# Reshaping a minibinder against an Asaia acetyltransferase

The starting design is a 90-residue minibinder with no reliably predicted position on its target, the [ribosomal protein bS18]-alanine N-acetyltransferase from Asaia.

Target sequence: MTALRIEPARPCHAAVCSAVHEACFPEAERWTRDAFHALLGTPGALGWLSLDGDQPRGLILVRQAGDEAEILTLGVHPACRRQGLARALLDHAVAFLAQRAVEALFLEVSTTNGAALALYACCGFRSCGLRKRYYPDGSDAQVLRHDLTSVIL

Starting binder sequence: MRRFAPRYGNYEPVYETRKAVVFRLDNGEYVVVFDRKGKEFAVRGYVSALYVENGRVVLIFPNAEVEAIDEDGNVERYTTFMYIEFPLNQ

Modelled complex:
Amino acid sequence: MTALRIEPARPCHAAVCSAVHEACFPEAERWTRDAFHALLGTPGALGWLSLDGDQPRGLILVRQAGDEAEILTLGVHPACRRQGLARALLDHAVAFLAQRAVEALFLEVSTTNGAALALYACCGFRSCGLRKRYYPDGSDAQVLRHDLTSVIL
Amino acid sequence: MRRFAPRYGNYEPVYETRKAVVFRLDNGEYVVVFDRKGKEFAVRGYVSALYVENGRVVLIFPNAEVEAIDEDGNVERYTTFMYIEFPLNQ
């Protein structure tokens, strides 16, 4: 049984993050290595890579601002889909943010992306808004919110 | 914890501290019972994590069923994500 390993992404991992992102997204949506380097160095930026041995298989990047956070990107290598890696990355990020007293995690996703909508619904996200014609292809963005409840005794 | 903990009296606690009591049910769910701000809580569900770090027990419930009772006996029930942390040795 291969052990899934989730590691923090730092600016020095920008090339790895870019490579994973390229595998996950169409060319028009890809972020460059320089963009990852800059984003990971931004205040409040938090990123994680999922690894299978030394092979990067997925990436999540979030930004925390006070008691709120937003998902900036989440992607899993196509060859590794149906293994629960997106859920594992998301669960890892949610747990980390909850420990840091973040109360809400937000994201925007195309209303046409049924697979992502299903994943987020299963992970505790709920709709809290709609942005009409948000994406370049004219599709709407569903705004989703995950409430994070922490009890520290 | 006097209201909810007796419900699980036929289980040996997985953790029993001054702050919280944790039971593991036959179906694999966990229950955490604790008092907070004048209410008693029972948090039940499957956990995605249970571990001890830096002398503190951590449980993470992706979809906890929560029951809370106030001093007047009024009961609230809801479902939520729940991160719970408490000291092991208190």

All structures and binding effects here are computed, not measured. Each round alters the best binder so far, called the reference, and is compared with it.

## 1. T80A+P87F

Binder residues Thr80 and Pro87 lie in strand 8, with no contacts that can be assigned. Does T80A+P87F help or hurt?

Prediction: Hurts. The binder still has no dependable placement, so contacts cannot explain the loss. The starting design remains the reference.

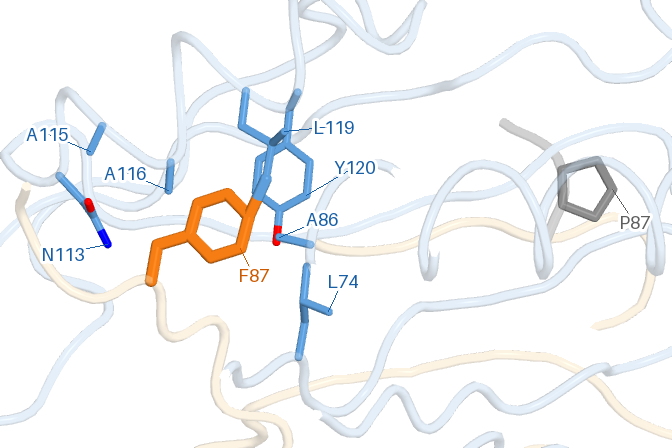
P87F (old side chain gray, new orange, target blue), with the old binder overlaid on the new pose near target Leu74, Leu119 and Tyr120. Here and below, any dashes link polar atoms that lie close in one sampled model; the text follows the consensus of the predictions, so the two can differ.

## 2. I60V

The binder's Ile60, in strand 6, has no known partner. How would you rate I60V: helps, hurts, or neutral?

Prediction: Neutral. Valine is similarly branched and nonpolar, which may be why little shifts. The placement stays uncertain, and the reference keeps isoleucine.

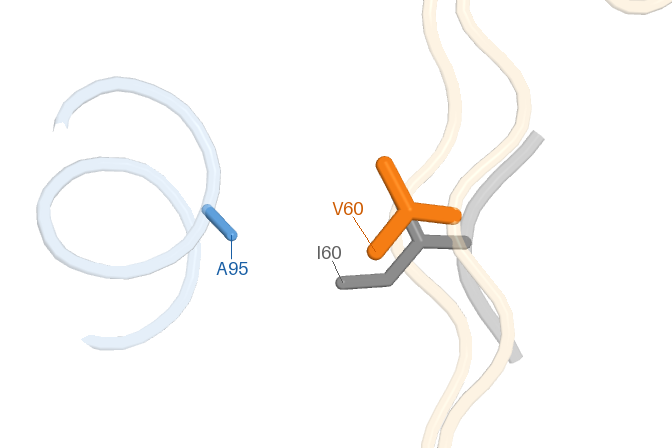
I60V beside target Ala95.

## 3. F86G

Glycine removes the side chain of binder Phe86, in strand 8, whose contacts are unresolved. Hypothetically, would F86G make binding worse or better?

Prediction: Worse. No trustworthy interface shows why, though glycine often destabilizes strands. Phe86 stays.

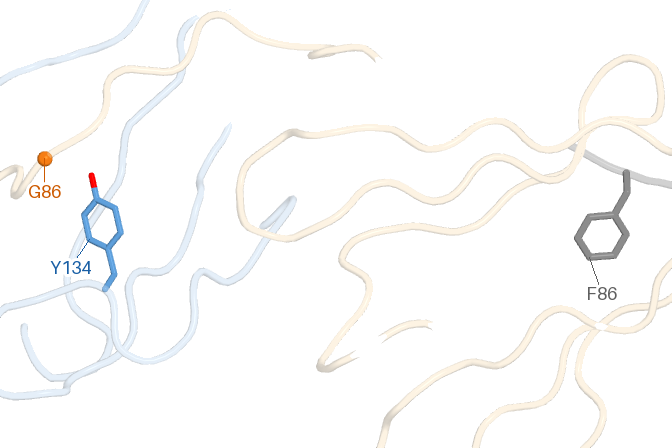
F86G near target Tyr134, with the old binder overlaid on the new pose.

## 4. A20N

Ala20 sits in a binder loop, without established contacts. Does the larger, polar side chain of A20N help or hurt?

Prediction: Hurts. The binder remains unsettled and the cause is unclear. The change is dropped.

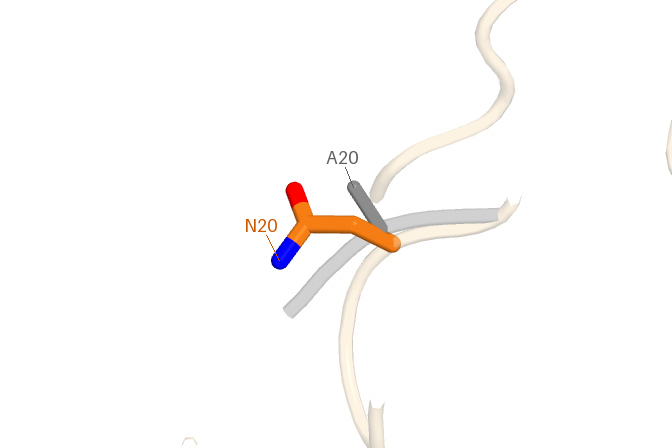
A20N, with the old binder overlaid on the new pose and no target residue close enough to draw.

## 5. M82S+Y83S

Met82 and Tyr83 are bulky neighbours in binder strand 8, their partners undetermined. How would you rate M82S+Y83S: helps, hurts, or neutral?

Prediction: Hurts. Losing nonpolar surface may matter, but there is no reliable pose to confirm it, and neither change is isolated. Both are discarded.

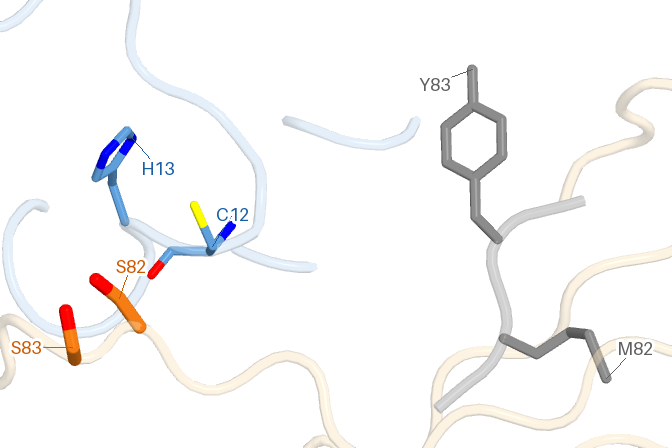
M82S+Y83S near target Cys12 and His13, with the old binder overlaid on the new pose.

## 6. F81W+E85Q

In the same binder strand, Phe81 gets a larger ring and Glu85 loses its charge; neither has defined contacts. Would F81W+E85Q make binding worse or better?

Prediction: Worse. The arrangement is again too uncertain to supply a reason. The reference stands.

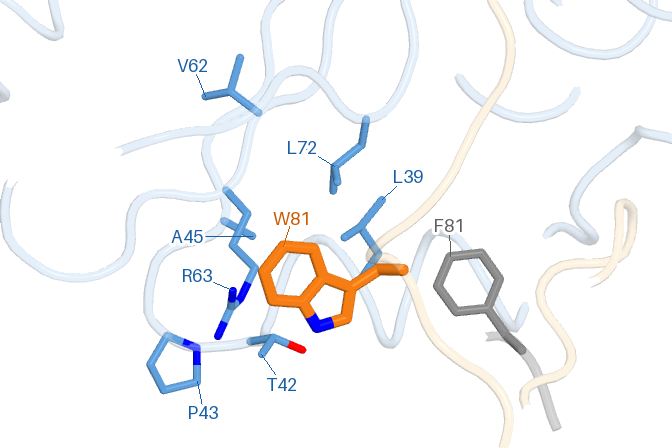
F81W near target Leu39, Val62 and Leu72, with the old binder overlaid on the new pose.

## 7. P6R+K19L

The binder's Pro6 lies in helix 1 and its Lys19 in a loop, both without assigned partners. Does P6R+K19L help or hurt?

Prediction: Helps. The binder now takes a well-defined position, with its Leu19 against target Leu153, while its Arg6 makes no lasting target contact. The leucine pairing may help anchor it, or removing proline may steady the helix; the effects cannot be separated. This design becomes the reference.

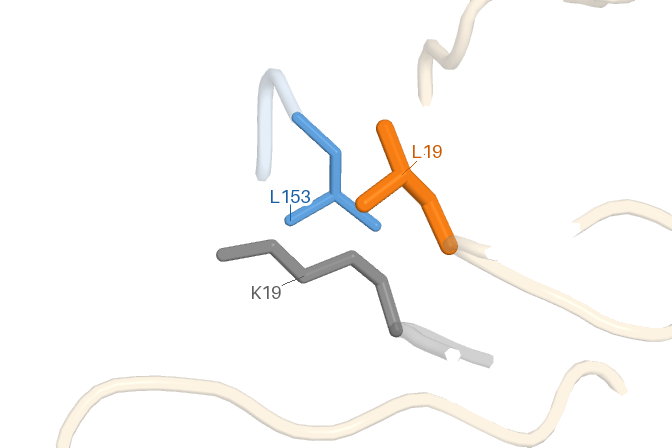
K19L beside target Leu153.

## 8. L19R

The binder's loop residue Leu19 rests on target Leu153. How would you rate L19R, which adds a positive charge: helps, hurts, or neutral?

Prediction: Neutral. Arginine also lies against target Leu153, probably using the hydrocarbon part of its side chain. The position appears to tolerate charge. The reference retains leucine.

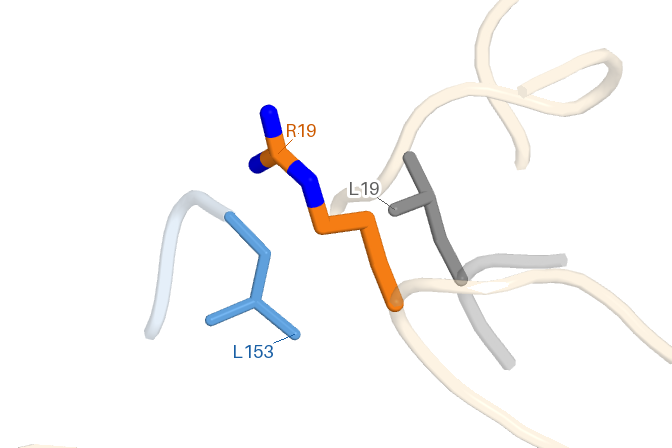
L19R beside target Leu153.

## 9. L19Y+Y83H

Binder Leu19 touches target Leu153. Binder Tyr83, in strand 8, meets target Ala95, Ala98, Gln99 and Ser150, and shares backbone hydrogen bonds with target Thr149 and Val151. Hypothetically, would L19Y+Y83H make binding worse or better?

Prediction: Worse. The binder loses its defined position. Histidine may cover the target helix poorly, but the new loop tyrosine could also contribute. Neither is kept.

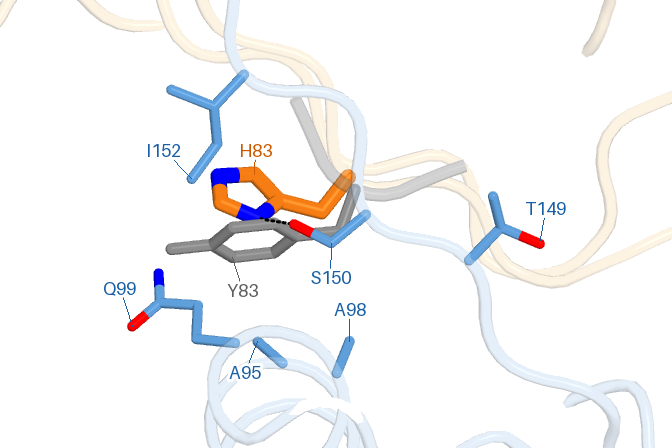
Y83H with target Ala95, Ala98, Gln99 and Thr149.

## 10. R36Y

Arg36, in binder strand 3, leans on target Val151. Does R36Y help or hurt?

Prediction: Helps greatly. Tyrosine reaches both Val151 and Leu153 of the target, and its flat ring plausibly suits this nonpolar pair better than arginine does. Elsewhere, binder Thr80 gains packing against target Thr149, while binder Met82 leaves target Val151. R36Y joins the reference.

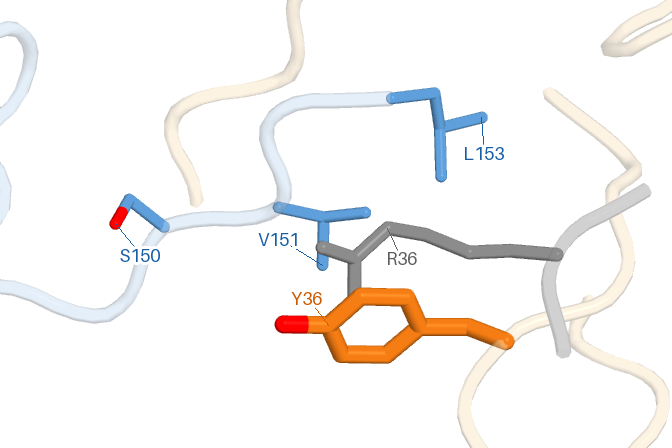
R36Y with target Ser150, Val151 and Leu153.

## 11. E85R

Glu85, in binder strand 8, touches target Ile152 and pairs backbones with target Val151 and Leu153. How would you rate the charge reversal E85R: helps, hurts, or neutral?

Prediction: Hurts. Arginine preserves those contacts, but binder Arg56 loses its hydrogen bond to the backbone of target Leu153, and binder Thr80 stops packing against target Thr149. The added positive charge may disturb Arg56. Glutamate stays.

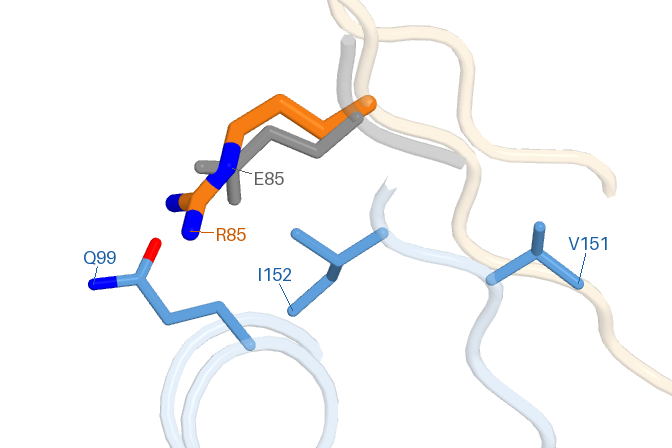
E85R with target Gln99, Val151 and Ile152.

## 12. Y36W

Binder Tyr36 covers target Val151 and Leu153 from strand 3. Would the larger ring of Y36W make binding worse or better?

Prediction: Worse. Tryptophan touches the same pair, but binder Thr80 and Phe81 lose hydrogen bonds to target Thr149, and Thr80 loses its packing there too. The extra bulk may nudge binder strand 8 out of place. Tyrosine is retained.

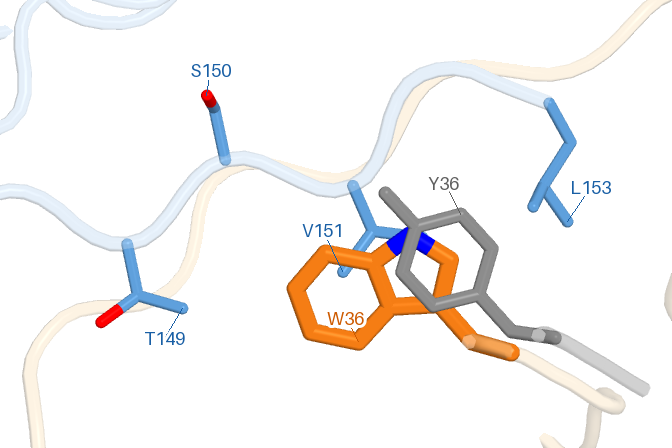
Y36W with target Thr149, Val151 and Leu153.

## 13. F34A+R56E

Phe34, in binder strand 3, contacts target Val151 and Leu153. Arg56, in binder strand 6, hydrogen-bonds to that leucine's backbone. Does F34A+R56E help or hurt?

Prediction: Hurts. The alanine only grazes target Leu153 and the glutamate finds no stable partner, although binder Met82 picks up target Val151. Reduced nonpolar cover, the missing hydrogen-bond donor, or both could be responsible. The reference is unchanged.

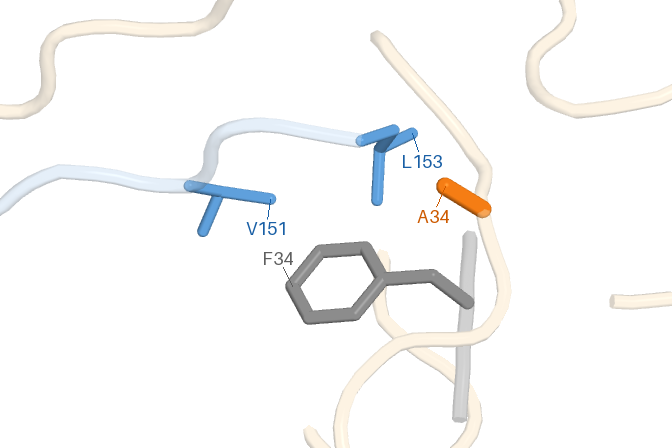
F34A with target Val151 and Leu153.

## 14. F81M

Phe81, in binder strand 8, sits against target Val94, Ala98, His146 and Leu148, and its backbone hydrogen-bonds to target Thr149. How would you rate F81M: helps, hurts, or neutral?

Prediction: Helps, by a wide margin. Methionine nestles among target Val94, Leu105, His146 and Leu148. Its backbone bonds to target His146 and to the backbones of target Asp147 and Thr149. A flexible chain probably fits this pocket better than a rigid ring, letting the strands pair more fully.

Binder Ser48 also gains contact with target Arg87 and a hydrogen bond to target Asp91, which binder Ile60 now touches. Binder Tyr83 gives up target Gln99 and Ser150. F81M enters the reference.

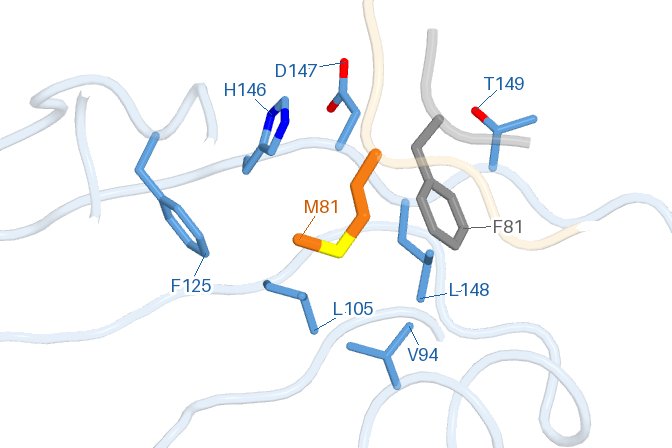
F81M among target Val94, Leu105, His146 and Leu148.

## 15. Y83H

Tyr83, in binder strand 8, now rests on target Ala95 and Ala98 and pairs backbones with target Thr149 and Val151. Hypothetically, would Y83H alone make binding worse or better?

Prediction: Far worse. The binder can no longer be placed with confidence. Histidine could form the same backbone bonds, so the likely problem is its smaller, more polar ring facing the two alanines. Tyrosine stays.

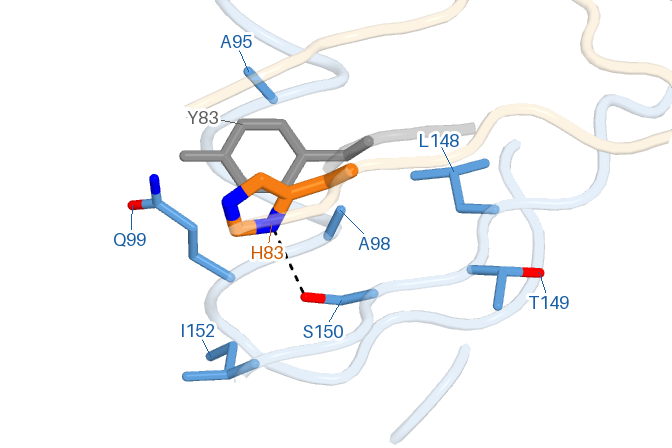
Y83H with target Ala95, Ala98, Leu148 and Thr149.

## 16. Y36A+N63F

In strand 3, binder Tyr36 lies across target Val151 and Leu153. Asn63, in a binder loop, touches target Cys123 and Gly124 and hydrogen-bonds to target His146. Does Y36A+N63F help or hurt?

Prediction: Hurts badly. The alanine has no persistent target contact, and the phenylalanine meets only target Cys122. Binder Thr80 loses hydrogen bonds to the backbones of target Asp147 and Thr149, and binder Met81 leaves target Leu105. New contacts from binder Met82 to target Val151 and binder Tyr83 to target Ser150 do not compensate. Losing either the tyrosine ring or the asparagine's hydrogen bond could loosen the interface. Both changes are rejected.

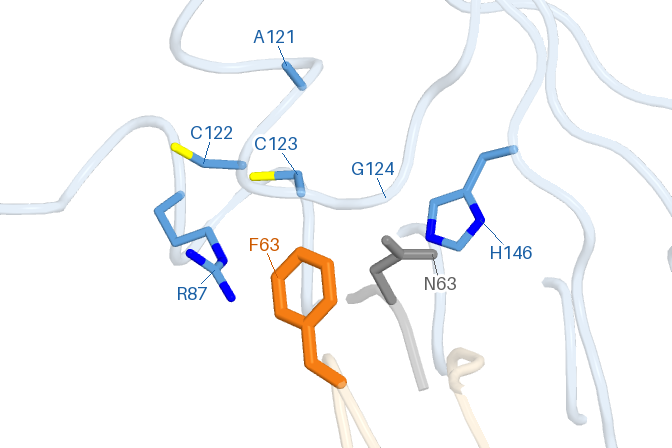
N63F with target Cys122, Cys123, Gly124 and His146.

## The resulting design

The best design overall carries P6R+K19L+R36Y+F81M. It is predicted to bind far better than the start, through a confidently modelled interface.

Final binder sequence: MRRFARRYGNYEPVYETRLAVVFRLDNGEYVVVFDYKGKEFAVRGYVSALYVENGRVVLIFPNAEVEAIDEDGNVERYTTMMYIEFPLNQ

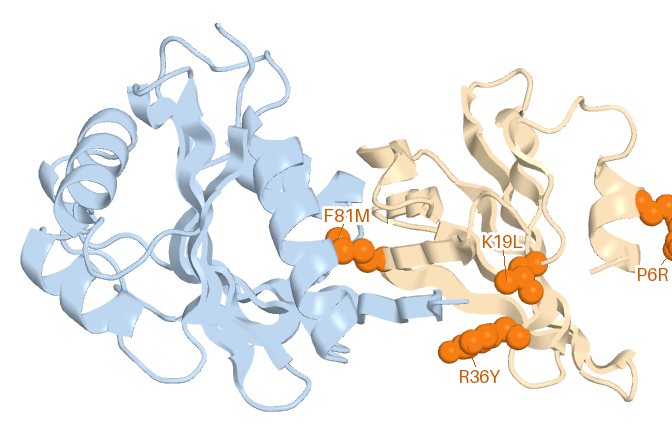
The whole final complex, target pale blue and binder pale orange, with the side chains of P6R+K19L+R36Y+F81M as orange spheres.

## What this target wants

The predictions favor a binder strand that pairs with the target backbone from Asp147 to Leu153. Along that binder strand, they prefer flexible, nonpolar Met81 in the pocket by target Val94 and Leu148, Tyr83 over target Ala95 and Ala98, and glutamate at 85, which in the final model hydrogen-bonds to target Gln99.

They also favor covering target Val151 and Leu153 with medium-sized aromatic rings: binder Tyr36 and probably Phe34. Binder position 19 accepts leucine or arginine. Hydrogen bonds from binder Ser48, Arg56 and Asn63 add to the modelled interface, though their individual worth is untested.

The predictions argue against histidine at binder position 83, arginine at 85, and tryptophan or arginine at 36. Paired changes also suggest caution about shrinking binder Phe34 or Tyr36 to alanine.